# Redesigning a minibinder against a DUF4304 domain protein

The target is a DUF4304 domain-containing protein from Promicromonosporaceae.

Target sequence: MVTAQERFRVVVRERVAPALRSMGMRGSGQTFTLPSETCWAQLGIQRSAFSDREQILFTANLSVVNRVVWARSVAERPNLGAKPTPNTFSMSPERFQERIGRTAGGGDYWWRLSADGHDEDATCDHFLTTIEAYGVPALKREVRSRS

Starting binder sequence: SSEEKEKELRKLLEEAGAKVAATFVPLIKKILKEIKEGKDTSKSLKELAKEFEKAVKNFLILLKKKGLEVSEEVKEKATEFFSMMADNYKEKFE

All structures and binding outcomes here are predictions from computer models, not measurements.

## Step 1: I35L and M84F

Together, I35L and M84F are predicted to destabilize the complex severely. In the starting design, our baseline, binder Ile35 rests against target Asp52 and Arg53, while Met84 in the third helix nestles among target Asn61, Asn87 and Phe89. The variant has no reliable docked position. A rigid ring may fit poorly where flexible methionine sits, but either swap could be responsible, and both are dropped.

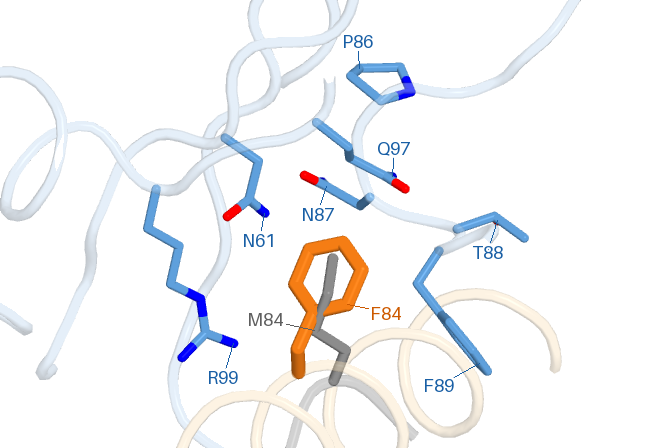
M84F near target Asn61, Asn87 and Phe89, with the old side chain gray, the new one orange and target residues blue. Dashes in these pictures mark polar contacts in a single prediction; the text counts only contacts that most of the models share.

## Step 2: L13Y, L45V and A49S

The L13Y, L45V and A49S changes hurt predicted binding. Binder position 13 still touches target Met91, positions 45 and 49 still meet target Phe50, and binder Lys77 even gains a hydrogen bond to the backbone of target Gln97. These contacts do not explain the decline, and the baseline stays.

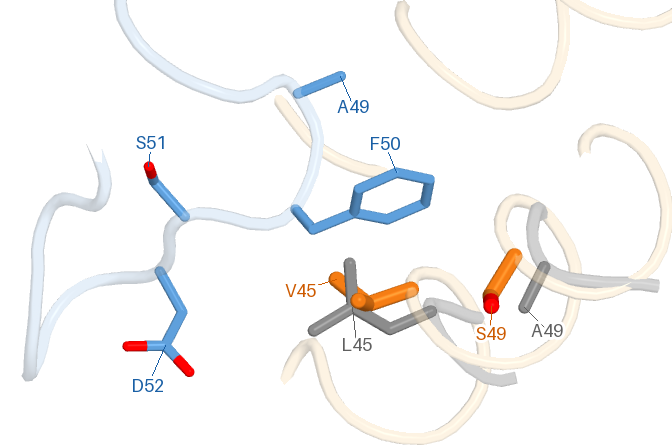
L45V and A49S beside target Phe50 and its neighbors.

## Step 3: L9N and M84Y

With L9N and M84Y, the binder is expected to be much looser than the baseline. No dependable pose emerges. Polar asparagine replaces a leucine that lies against target Met91, and binder position 84 again receives an aromatic ring. Either could disrupt the packing, and neither is kept.

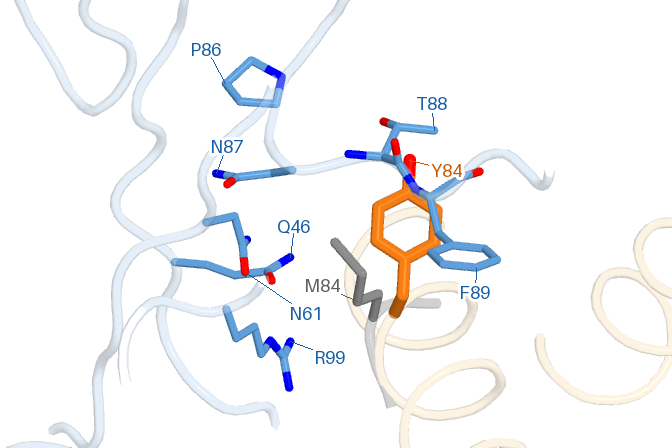
M84Y, overlaid on the baseline pose, near target Asn61, Asn87 and Phe89.

## Step 4: L9I

The L9I variant performs on par with the baseline in the model. Isoleucine covers target Met91 as leucine does, while binder Glu6 loses touch with target Pro93. Either hydrophobic shape seems acceptable here, and Leu9 stays.

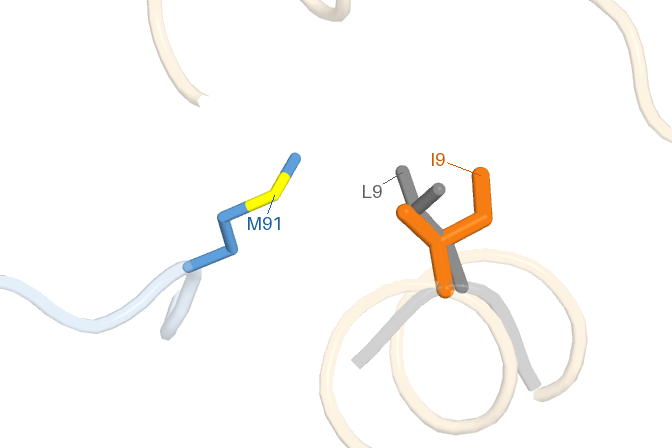
L9I next to target Met91.

## Step 5: L13Y and E94S

L13Y with E94S is likely a major setback. The model cannot place this binder with confidence. Serine gives up the salt bridge from binder Glu94 to target Arg47 and is too short to be likely to reach target Gln5. Since Tyr13 still allows docking in step 2, suspicion falls on E94S, though it is not tested alone. The pair is discarded.

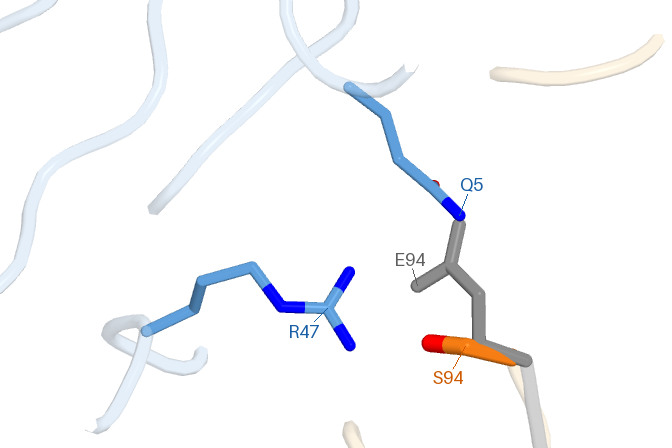
E94S, overlaid on the baseline pose, with target Gln5 and Arg47.

## Step 6: E6N, I35D and L45K

Combined, E6N, I35D and L45K are predicted to stabilize the complex greatly. Binder Leu45 only packs against target Phe50; Lys45 keeps that contact, hydrogen bonds to the Phe50 backbone and forms a salt bridge with target Asp52. Lysine suits such a spot because its greasy stem ends in a positive charge.

Binder Asp35 retains isoleucine's contacts and adds hydrogen bonds to target Gln5 and Arg53, despite sitting near the like charge of Asp52. Binder Asn6 only grazes target Pro93, which Glu6 packs against. The new polar bonds plausibly drive the gain, but no single swap can be credited. All three enter the baseline.

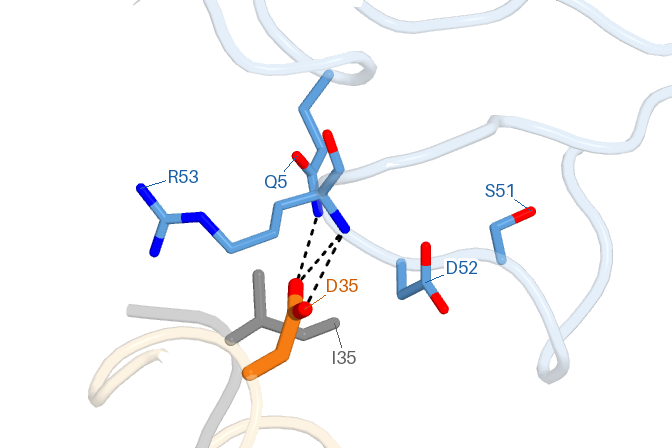
I35D with target Gln5, Asp52 and Arg53.

## Step 7: F81E, D87F and K90L

The F81E, D87F and K90L changes badly hurt predicted binding. In the baseline, binder Phe81 lies against target Phe89, Asp87 pairs with target Arg99, and Lys90 hydrogen bonds to the backbone of target Ala49 and Ser51. Each swap reverses the character of its side chain, and no credible pose remains. None is retained.

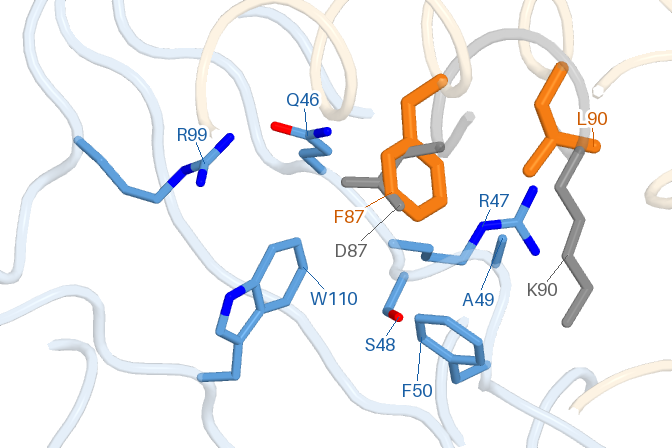
D87F and K90L near target Ser48, Ala49 and Arg99.

## Step 8: D87F

D87F alone gives what is expected to be a far looser binder than the baseline. This one swap is enough to lose a reliable pose. Binder Asp87 tucks against target residues 46 to 48, hydrogen bonds to the backbone of target Ala49 and neutralizes Arg99. A bulky, uncharged ring probably cannot serve this polar site, so Asp87 stays.

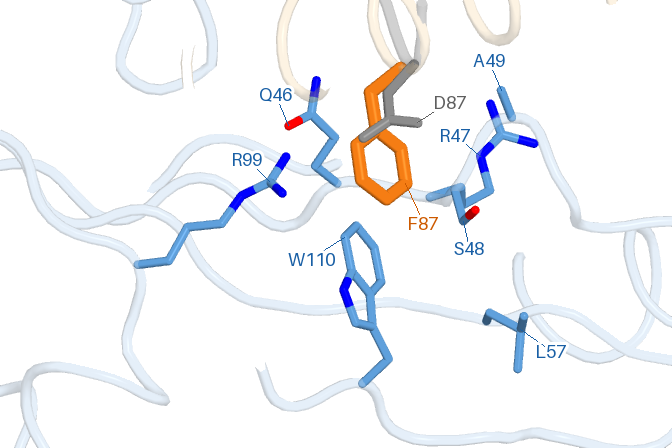
D87F, overlaid on the baseline pose, among target Gln46, Ser48, Ala49 and Arg99.

## Step 9: L13V

Against the target, L13V is modeled to perform about as well as the baseline. The smaller valine still reaches target Met91, and binder Glu91 picks up a contact with target Gln46. Position 13 appears to tolerate some trimming, but without a gain the swap is left behind.

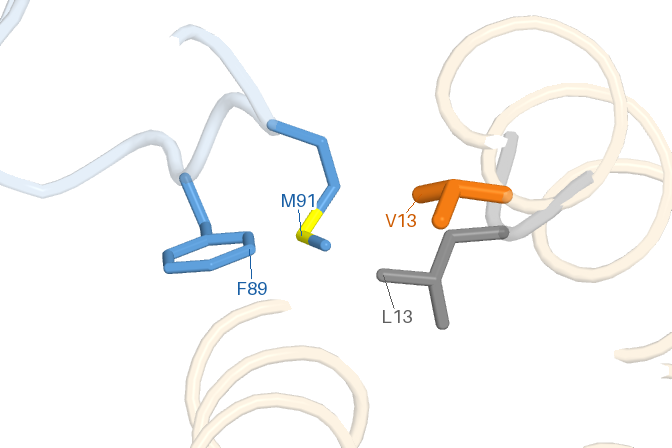
L13V near target Phe89 and Met91.

## Step 10: D35K and K36R

D35K with K36R is likely a large setback. The variant finds no convincing position on the target. Binder Asp35 and the backbone of Lys36 both hydrogen bond to target Arg53 in the baseline. K36R preserves charge, whereas D35K puts a positive group near that arginine, making it the likelier but unproven cause. Both are rejected.

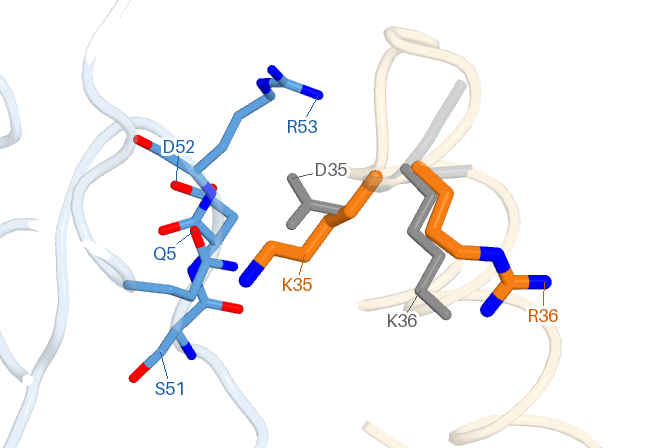
D35K and K36R, overlaid on the baseline pose, by target Gln5, Asp52 and Arg53.

## Step 11: K36P and E94M

K36P and E94M together are computed to destabilize the complex sharply. Again the docking is uncertain. Proline can distort the end of the binder's first helix, where Lys36 bonds to target Arg53, and methionine cannot replace the salt bridge from Glu94 to target Arg47. The effects cannot be separated, and the baseline holds.

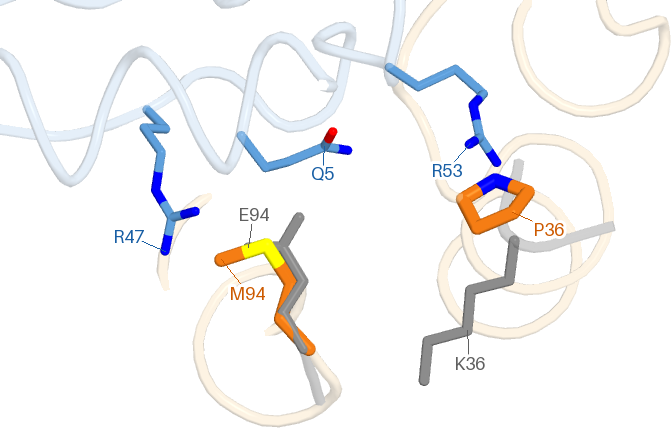
K36P and E94M, overlaid on the baseline pose, with target Gln5, Arg47 and Arg53.

## Step 12: D87E and K90Q

The D87E and K90Q changes hurt predicted binding considerably. Binder Glu87 keeps the salt bridge to target Arg99 but trades aspartate's hydrogen bond to the target Ala49 backbone for one to Gln46. Binder Gln90 holds on to Ala49 but loses lysine's bond to target Ser51, and binder Arg10 leaves target Met91. Exact reach to this loop's backbone may matter as much as charge. Neither swap is adopted.

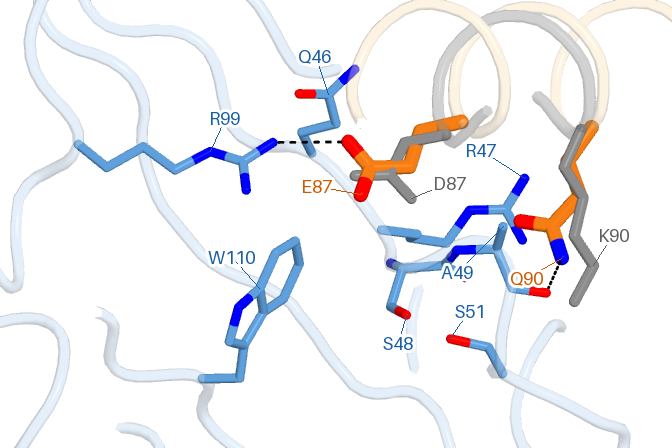
D87E and K90Q with target Gln46, Ala49, Ser51 and Arg99.

## Step 13: T41V and A86I

With T41V and A86I, the binder is predicted to be tighter than the baseline. Binder Thr41 and Ala86 hardly reach the target. Val41 now packs against target Asp52, and Ile86 against target Ala49 and Phe50. Filling gaps around this loop with hydrophobic groups probably explains the gain, though each swap's share is unknown. Both join the baseline.

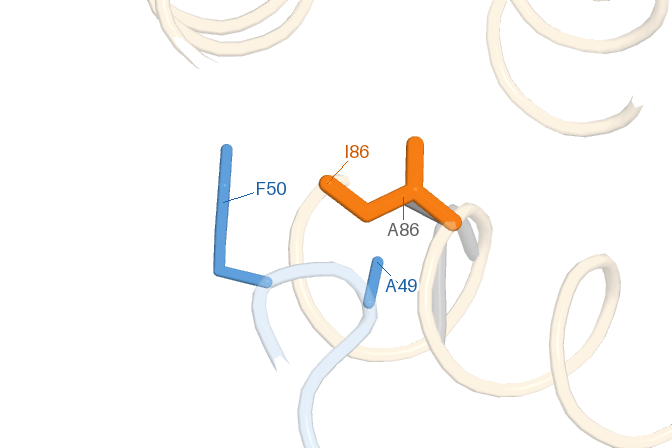
A86I beside target Ala49 and Phe50.

## Step 14: E80L

The E80L variant performs better than the baseline in the model. Binder Glu80 forms a salt bridge with target Arg102; leucine gives that up to pack against target Phe89 and Arg99. Covering an aromatic ring seems worth more here than the charge pair, which binder Glu76 also offers Arg102.

Elsewhere, binder Lys7 pairs with target Glu76, and binder Arg10 and Leu13 meet target Arg77 and Phe89, respectively, while Asp35 loses its bond to target Gln5. E80L is carried forward.

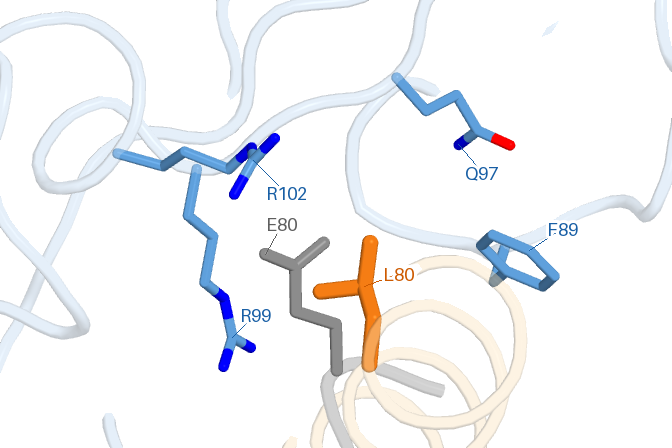
E80L among target Phe89, Arg99 and Arg102.

## Step 15: F81D, S83G and E94H

F81D, S83G and E94H together are likely a serious setback. Binder Asp81 still touches target Phe89 but offers a charge in place of a ring. Gly83 loses serine's hydrogen bond to target Arg99, and His94 loses the salt bridge to target Arg47. The contacts from binder Lys7 to target Glu76 and from Arg10 to target Arg77 also lapse. Any of these could contribute, and the baseline stands.

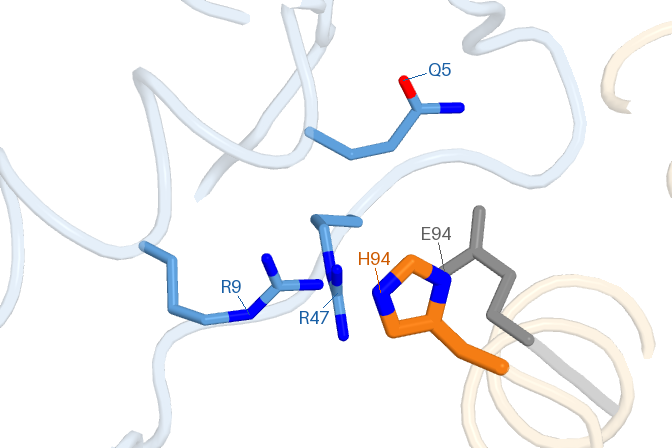
E94H near target Gln5, Arg9 and Arg47.

## Step 16: K36E

K36E is predicted to leave the complex about as stable as before. Binder Lys36 by now only brushes target Arg53, and glutamate does the same, so the charge reversal apparently finds no partner. Binder Lys7 loses its salt bridge to target Glu76 at no evident cost. Lys36 stays.

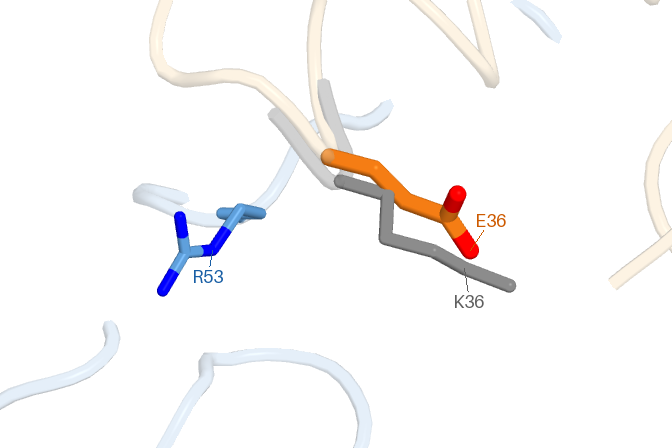
K36E beside target Arg53.

## Step 17: D87Y and E91F

The D87Y and E91F changes greatly hurt predicted binding. Binder Asp87 loses its salt bridge to target Arg99, and Glu91 loses its bonds to target Gln30 and Arg47. The binder shifts, placing Tyr87 against target Phe50 and Trp110, and Phe91 against target Phe89. The new hydrophobic contacts apparently cannot replace the polar network, so both swaps are dropped.

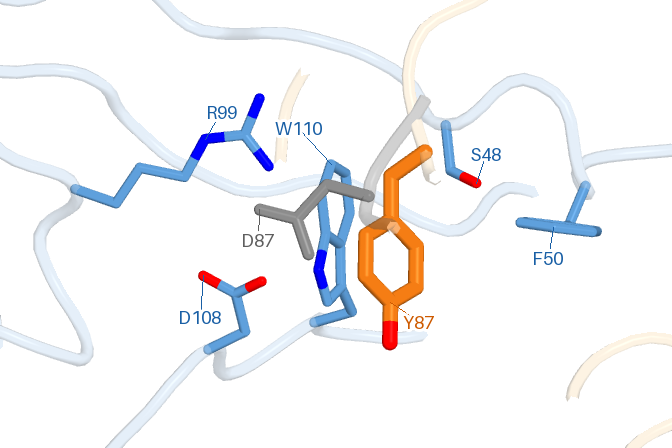
D87Y, with the old binder laid onto the new pose, near target Phe50, Arg99 and Trp110.

## The final design

The best design comes from step 14 and carries E6N, I35D, T41V, L45K, E80L and A86I. It is predicted to bind far better than the start, with a confidently modeled interface.

Final binder sequence: SSEEKNKELRKLLEEAGAKVAATFVPLIKKILKEDKEGKDVSKSKKELAKEFEKAVKNFLILLKKKGLEVSEEVKEKATLFFSMMIDNYKEKFE

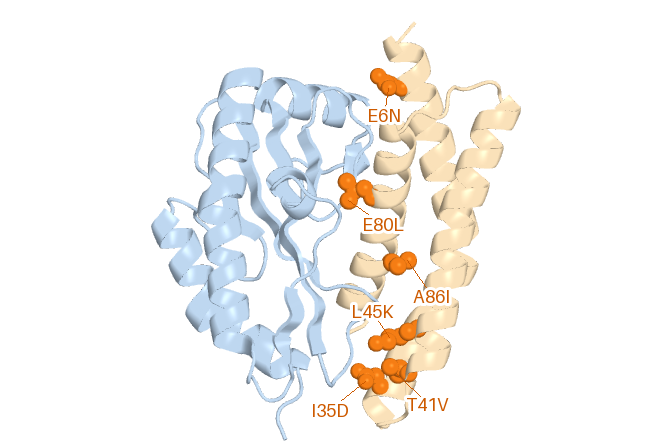
The final complex, with the target pale blue, the binder pale orange and side chains that differ from the start as orange spheres.

## What this target wants

The predictions favor a polar network along the binder's third helix and tail. Short, acidic Asp87 has the clearest support, linking target Arg99 to the Ala49 backbone. Lys90, Ser83 and the acids at 91 and 94, which face target Arg47, also look worth keeping, though they are only changed in combinations.

Around target Phe89 and Met91, the models favor hydrophobic side chains: Leu80, Phe81, flexible Met84 and aliphatic residues at 9 and 13. At the target loop from Ala49 to Arg53, they favor packing from Val41 and Ile86, together with bonds from Asp35 and Lys45.

Avoid phenylalanine at binder position 87. Less certainly, avoid other rings at 84, 87 or 91, acids at 81, lysine at 35, proline at 36 and loss of the acid at 94.